# A nanobody against a DUF4279 domain

The starting design is a 114-residue nanobody (VHH) that has no well-defined position on its target, a DUF4279 domain-containing protein from Bacteroidota. All structures and changes in binding described here come from computation, with none measured in an experiment.

Target sequence: MKYQNLYIDFEPSWETYNKVTEIIGRIPQKHEKSEFDETNEPSTWWLQLLEDEENDIYVDFINVFMDLLEPKFDKLKNIGIEKENILIWLVYEYEQQCALGFNPKELERLGKNGIALNIDCHERRK

Starting nanobody: DVQLQESGGGLVQAGGSLRLSCAASGSIIEFLTVGWWRQAPGKEREFVARITIARRTTLADSVKGRFTISIDSAENTLALQMNRLKPEDTAVYYCFAHDKGNYWGQGTQVTVSS

Predicted starting complex, target first:
């Protein structure tokens, strides 16, 4: 299974969380209470995209997330969110082997904007 | 079902150092937050340190400047480096992880003698 996540991380604050929602213009994944959230204030805003491997639906997650982010970097910076707080993750739970490839233009887009691609490639439950 | 296991606890003299490790059955780098809590005899469990998926760290005021939290992605472990230990640091230390749920380790005893 593959899934693709955008995370935006900040000091715990409902105010910041709500501002990120307004700036990005998408409903985030539901905030789950953590034992670290003593004030019940979120410190992470995130979106998940899911590939449908059974129906061969491709999700161009790098371009999807970068389309949301690129016009908004200045607004995010104005509320204290730097590019180091913005994370794109690919999670690949493989059964036999983990094989990945990326379009060169997508990689160039990430590099020009200073956004890292983080990959977790691990074997599905033994 | 995520399992967490602490190691590295023990007896140390005041002013000494210990390094705690926490091994996870799942991928440690995927958690939204991982960290350490501690519980001294007769007291409530208290926050010690955390690190977020973006690697932003927070330490309790009582340990700032003495403790360091880190992730070793190659070993798939969370670490707590504890320096200049004091008798009041004596406690059971718990590894904690959060993503879709909350997961606790079994704890490791740290005893700091004067």
């Amino acid at each position: 299974m593959k899934y693709q996540n955008l995370y935006i991380d900040f000091e715990p604050s409902w105010e910041t969380y709500n501002k990120v929602t307004e700036i990005i213009g998408r409903i985030p994944q539901k905030h789950e209470k953590s034992e670290f959230d003593e004030t019940n204030e979120p410190s992470t805003w995130w979106l998940q995209l899911l590939e449908d491997e059974e129906n061969d639906i491709y999700v161009d997650f790098i371009n999807v997330f970068m389309d949301l982010l690129e016009p908004k970097f200045d607004k995010l910076k104005n509320i204290g969110i730097e590019k180091e707080n913005i994370l794109i993750w690919l999670v690949y739970e493989y059964e036999q082997q983990c094989a990945l490839g990326f379009n060169p233009k997508e990689l160039e887009r990430l590099g020009k904007n200073g956004i890292a691609l983080n990959i977790d490639c691990h074997e599905r439950r033994k | 079902d995520v399992q967490l296991q602490e190691s590295g606890g023990g007896l140390v003299q005041a002013g000494g150092s210990l390094r705690l490790s926490c091994a996870a059955s799942g991928s440690i780098i995927e958690f939204l937050t991982v960290g350490w809590w501690r519980q001294a005899p007769g007291k409530e469990r208290e926050f010690v340190a955390r690190i977020t998926i973006a690697r932003r760290t927070t330490l309790a005021d009582s340990v700032k400047g003495r403790f360091t939290i880190s992730i070793d992605s190659a070993e798939n472990t969370l670490a707590l480096q504890m320096n200049r230990l004091k008798p009041e640091d004596t406690a059971v230390y718990y590894c904690f992880a959060h993503d879709k749920g909350n997961y606790w380790g079994q704890g490791t005893q740290v005893t700091v003698s004067s």

Residues are numbered sequentially along each chain, without an antibody numbering scheme. Every swap is in the nanobody, and each variant is built on and compared with the parent sequence, meaning the best design so far.

## The CDR loops

The first variant is L32→E/R56→K, and predicted binding is reduced. It puts an acid in place of a hydrophobic CDR1 residue and trades one base for another in CDR2. Neither it nor the parent docks convincingly, so there are no reliable contacts to compare.

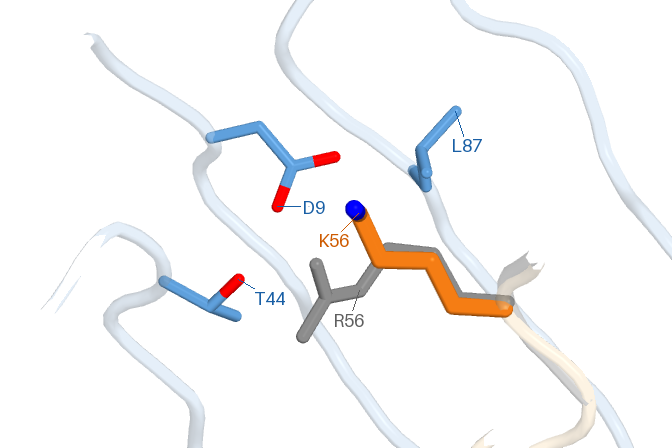
R56→K near target D9, T44 and L87, with the old binder laid onto the new pose; in all close-ups the old side chain is gray, the new one orange and target residues blue. These views use one predicted model apiece and draw its polar contacts as dashes; the text counts only contacts that most of the models share.

S27→T/A54→V is computed to be unfavorable. Both swaps introduce β-branched side chains, one in CDR1 and one in CDR2, and the nanobody's placement remains uncertain.

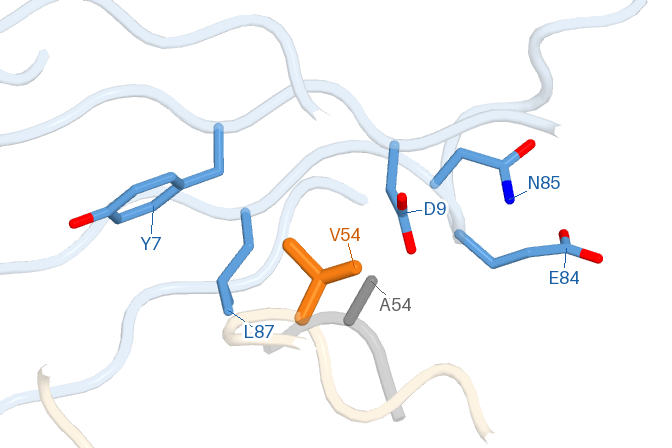
A54→V with target Y7, D9, E84, N85 and L87.

With I53→T/R56→Y, predicted binding is again reduced. CDR2 gives up some hydrophobic surface at 53 and a positive charge at 56, but without a settled pose neither loss can be tied to the result.

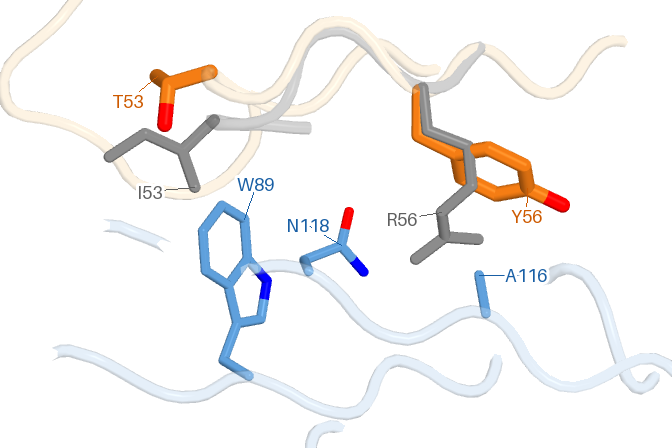
I53→T/R56→Y with target W89, A116 and N118, the old binder laid onto the new pose.

A54→N on its own is computed to be unfavorable. The amide offers CDR2 new hydrogen-bonding groups, yet no dependable interface appears.

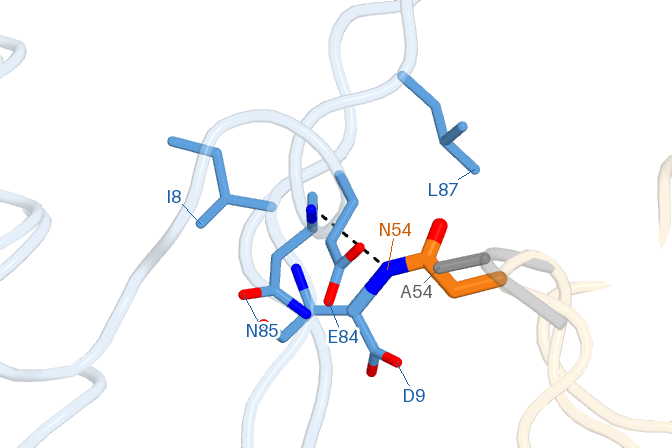
A54→N with target I8, D9, E84, N85 and L87.

For I53→V/H98→F, predicted binding is reduced. This shortens a CDR2 side chain and makes a CDR3 ring nonpolar, and the model still cannot place the binder with confidence.

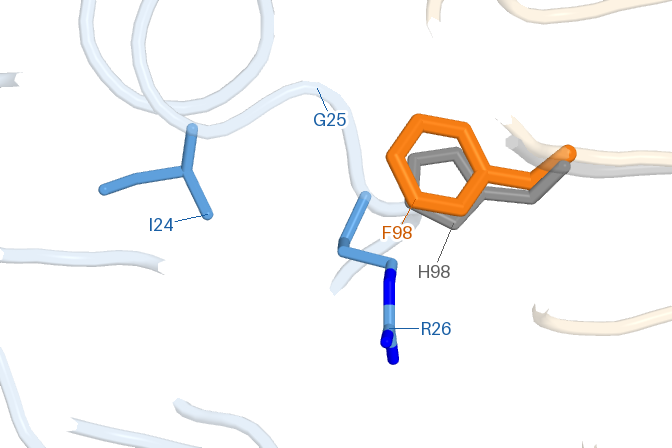
H98→F with target I24, G25 and R26, the old binder laid onto the new pose.

T52→H/N102→T, in CDR2 and CDR3, is also computed to be unfavorable. The pose stays unresolved, and the parent sequence is still the starting design.

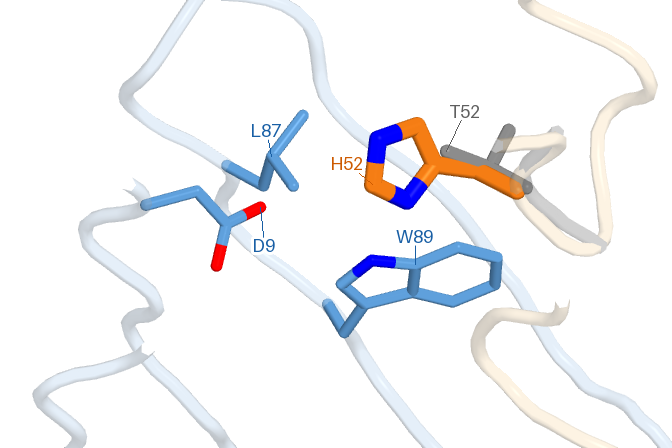
T52→H with target D9, L87 and W89, the old binder laid onto the new pose.

With E30→R/T52→S, predicted binding is improved, and a definite pose emerges. In CDR1, R30 forms a salt bridge with target D120 and packs against it and V91. In CDR2, S52 hydrogen bonds to target D9. Both acids lie on strands of the target. A glutamate at 30 would presumably be repelled by D120, so the charge reversal is an appealing explanation, although the two swaps arrive together and cannot be credited separately. This variant becomes the parent sequence.

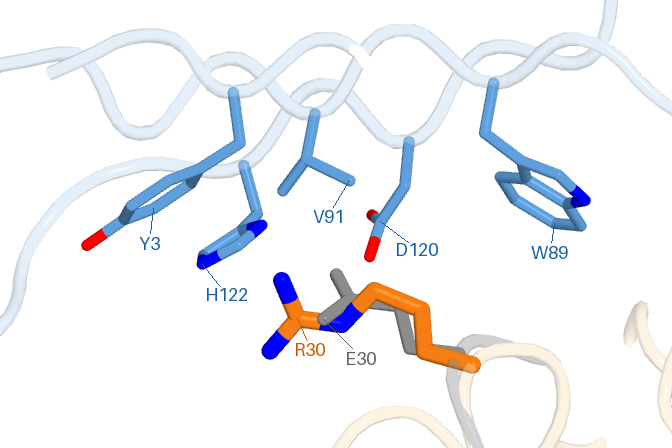
E30→R with target Y3, W89, V91, D120 and H122.

I29→A, next door in CDR1, is computed to be favorable and is carried forward. Alanine packs against target W89 just as isoleucine does, while binder I53 loses its contact with that ring. The contacts do not explain the gain, though a methyl group may simply fit more easily against the broad indole.

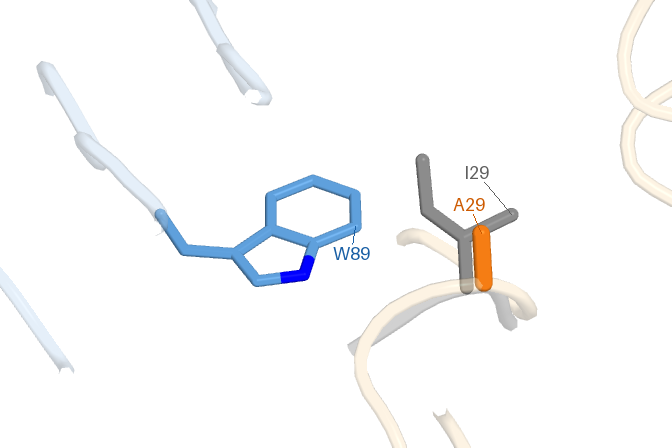
I29→A with target W89.

## The target's acidic residues and strand face

R56→F/H98→S leaves predicted binding greatly reduced, and the pose is no longer reliable. In the parent, CDR2's R56 forms salt bridges with target D9 and E11 and hydrogen bonds to the backbone of F10. In CDR3, H98 hydrogen bonds to the backbone of target E32 and packs along that loop at E32, S34 and F36. Phenylalanine cannot supply arginine's polar bonds, and serine lacks histidine's reach, so the variant probably weakens two separate anchors at once.

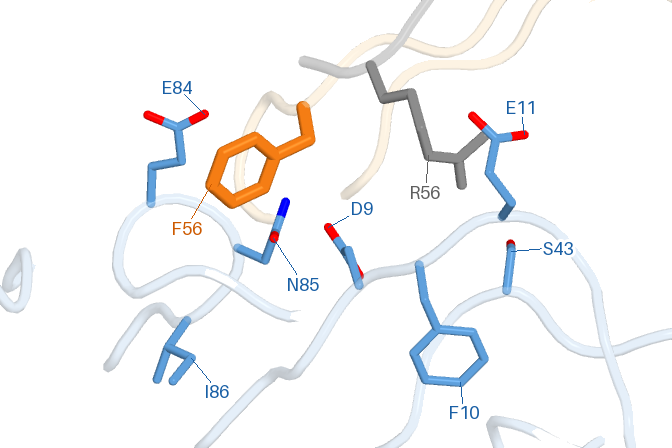
R56→F with target D9, F10, E11, S43, E84, N85 and I86.

R30→I/R50→Y is computed to be unfavorable. Isoleucine keeps arginine's packing on target W89 and V91 but gives up the salt bridge to D120. In CDR2, R50 only grazes target D37, and tyrosine finds no steady partner. Binder I53 picks up a contact with target L87. The missing ion pair is the likeliest cost.

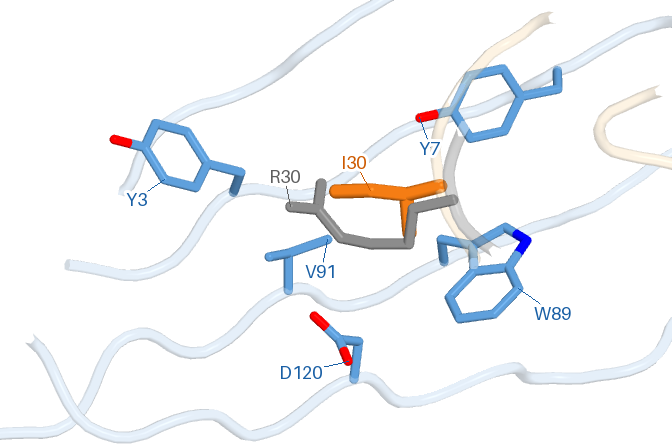
R30→I with target Y3, Y7, W89, V91 and D120.

Predicted binding is reduced by S52→T/H98→Y. Threonine preserves the hydrogen bond to target D9. Tyrosine retains histidine's contacts and adds target K33, and binder I53 returns to target W89. These contacts offer no reason for the decline, a reminder that touching more of the target need not mean fitting it better.

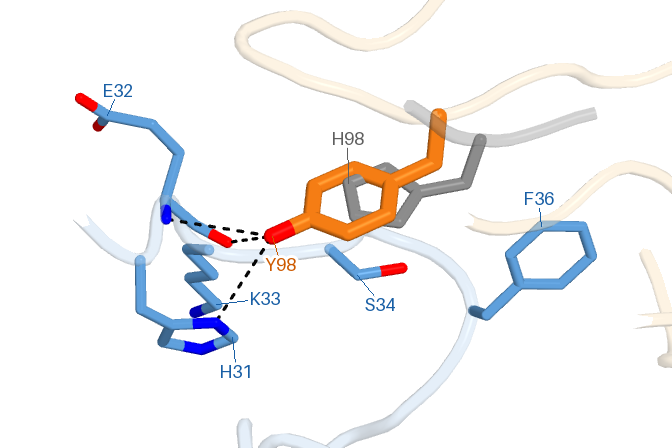
H98→Y with target H31, E32, K33, S34 and F36.

I53→V/K100→R is computed to be strongly unfavorable. Locally little changes: position 53 still packs on target Y7, and position 100 in CDR3 on target W46. Elsewhere, framework W104 gains a contact with target E35, but binder R30 loses both its packing on target W89 and D120 and its salt bridge. Two conservative swaps thus appear to disturb an anchor in another loop, and either could be responsible.

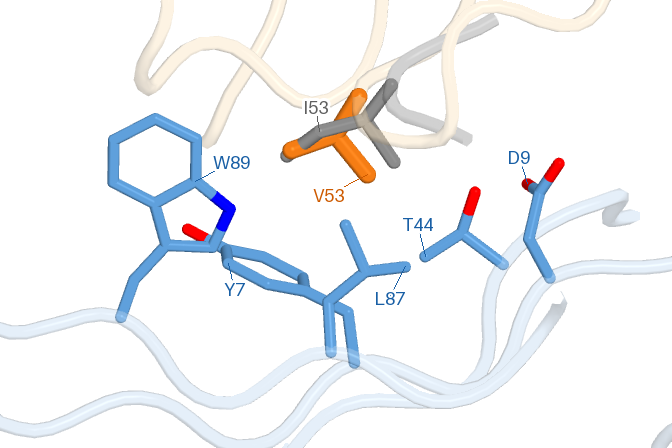
I53→V with target Y7, D9, T44, L87 and W89.

## The loop around target F36

For L32→M/F96→I, predicted binding is improved. In CDR1, methionine keeps leucine's contacts with target Y7 and T44 and also reaches W46, as suits a longer, flexible side chain. At the base of CDR3, isoleucine packs on target E35 as well as F36, the partner of the old phenylalanine.

The surroundings of target F36 also change. Binder T33 and F47 now pack against it and R50 hydrogen bonds to its backbone, while H98 and W104 lose touch with it. Binder R30 also leaves target V91. A smaller residue at 96 may let the target's ring settle against the nanobody's framework, though the methionine could contribute as much. Both swaps join the parent sequence.

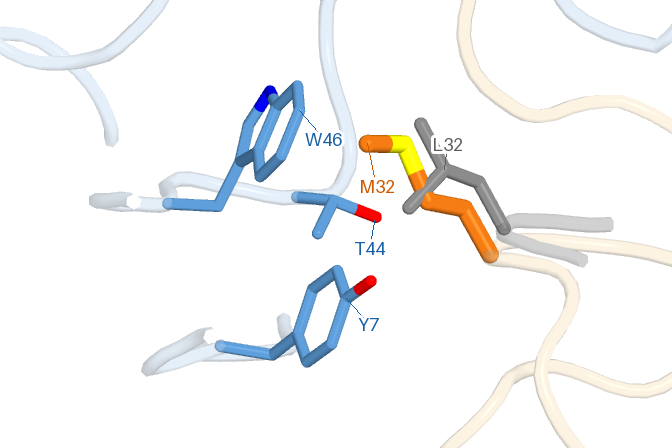
L32→M with target Y7, T44 and W46.

G35→R/I96→Y is computed to be unfavorable. Binder G35, at the end of CDR1, hardly meets target F36, whereas arginine forms a salt bridge with target D37. Tyrosine at 96 packs on target S34 and hydrogen bonds to the backbone of E35, but no longer packs on F36. Binder T33, F47 and R50 lose their contacts with F36 too. The added bulk probably crowds that ring out, and the new polar bonds do not make up for it.

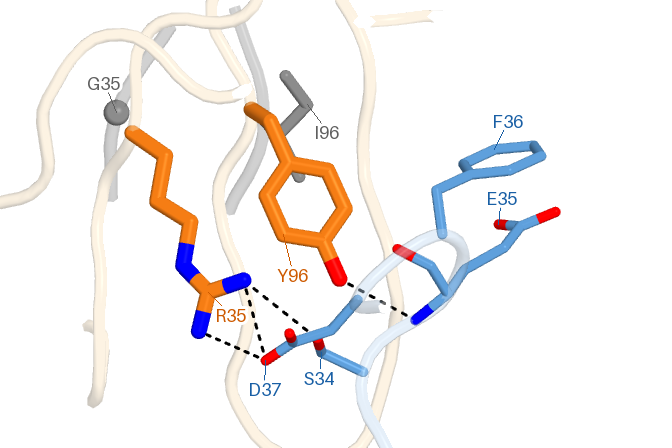
G35→R/I96→Y with target S34, E35, F36 and D37.

## Around target W89 and D120

When R30→Y is the only swap, predicted binding is reduced. Tyrosine keeps the contact with target W89, adds packing on Y7 and V91, and hydrogen bonds to N5, but it abandons D120. Because this variant isolates position 30, it is the clearest evidence that a positive charge opposite D120 is worth more here than extra aromatic packing.

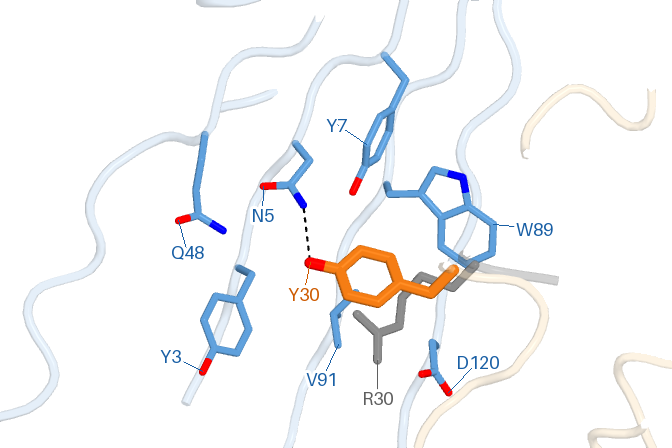
R30→Y with target Y3, N5, Y7, Q48, W89, V91 and D120.

S27→N/R50→Y is computed to be favorable, and it becomes the parent sequence. In CDR1, serine merely rests against target D120, while asparagine also packs on W89 and makes a backbone hydrogen bond to D120. Tyrosine at 50 loses arginine's hydrogen bond to the backbone of target F36 but still packs on that residue, and binder W104 gains a hydrogen bond to target E35.

R50→Y also appears in the earlier unfavorable pair with R30→I, where it has no steady contact. It may suit the rearranged surroundings of target F36, or it may simply be carried along by N27.

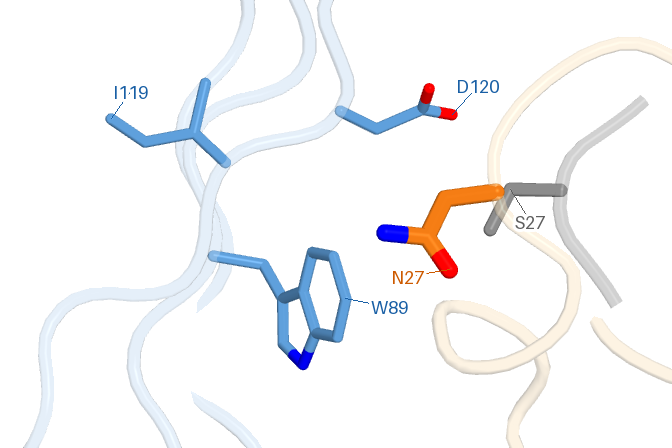
S27→N with target W89, I119 and D120.

With R30→I/Y50→F, predicted binding is reduced. Phenylalanine packs on target F36 as tyrosine does. Isoleucine stays on target W89 but loses D120, and a new hydrogen bond from binder N27 to that acid evidently does not compensate. Binder I53 also comes off target W89, and R56 stops packing on target F10. The result fits the other variants that remove the charge at 30.

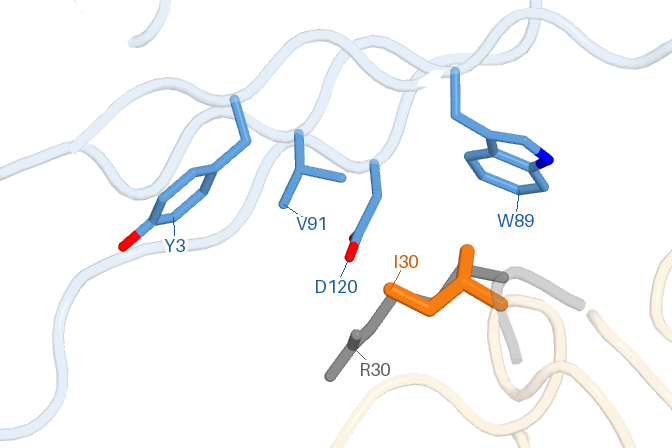
R30→I with target Y3, W89, V91 and D120.

A29→R/R56→I is computed to be strongly unfavorable. Arginine at 29 keeps alanine's contact with target W89 and adds a hydrogen bond to N118, while binder A54 gains a backbone hydrogen bond to target D9. Isoleucine at 56, however, only brushes target D9 and N85, losing the salt bridges to D9 and E11 and the hydrogen bond to F10. Binder I53 leaves target W89 as well. Both large drops involving R56 point to its polar network, although neither changes it alone, and bulk at 29 may add to the cost here.

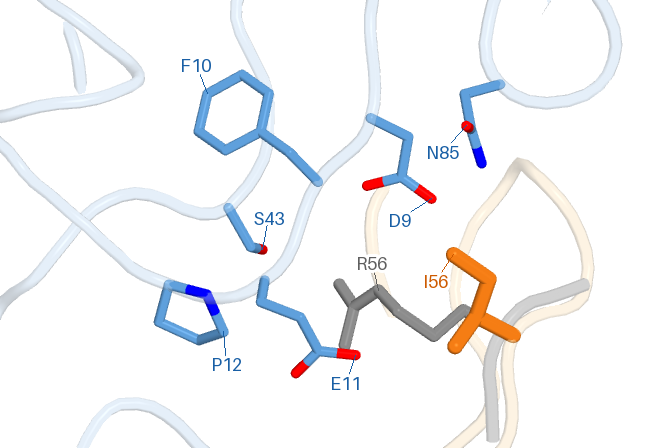
R56→I with target D9, F10, E11, P12, S43 and N85.

## What this target wants

The best design overall carries S27→N/I29→A/E30→R/L32→M/R50→Y/T52→S/F96→I. Its predicted binding is greatly improved over the start, and its interface is modelled with confidence.

Final nanobody: DVQLQESGGGLVQAGGSLRLSCAASGNIARFMTVGWWRQAPGKEREFVAYISIARRTTLADSVKGRFTISIDSAENTLALQMNRLKPEDTAVYYCIAHDKGNYWGQGTQVTVSS

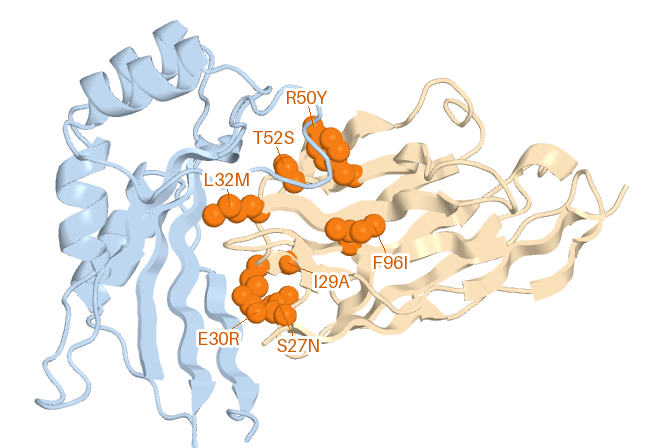
The whole final complex, with the target in pale blue, the binder in pale orange and the side chains that differ from the start as orange spheres.

The predictions favor a binder that meets two acidic sites with arginines: R30 opposite target D120, and R56 opposite target D9 and E11. A small hydroxyl side chain at binder 52 adds a hydrogen bond to D9. On the target's strands, aromatic residues take mostly nonpolar partners, with a small A29 on W89, a flexible M32 across Y7 and W46, and I53 on Y7, L87 and W89. Binder N27 lies against target W89 and D120.

At the target's E32 to F36 loop, the predictions favor room for the F36 ring among binder T33, W37, F47, Y50 and a moderately sized I96. Binder H98, N102 and W104 hold the loop with hydrogen bonds.

The models argue against neutral replacements for either arginine and against adding bulk at 35 and 96 together. They also counsel care with conservative swaps at 53 and 100. Extra contacts elsewhere do not rescue predicted binding in any variant that gives up an arginine's hold on these acidic sites or dislodges target F36.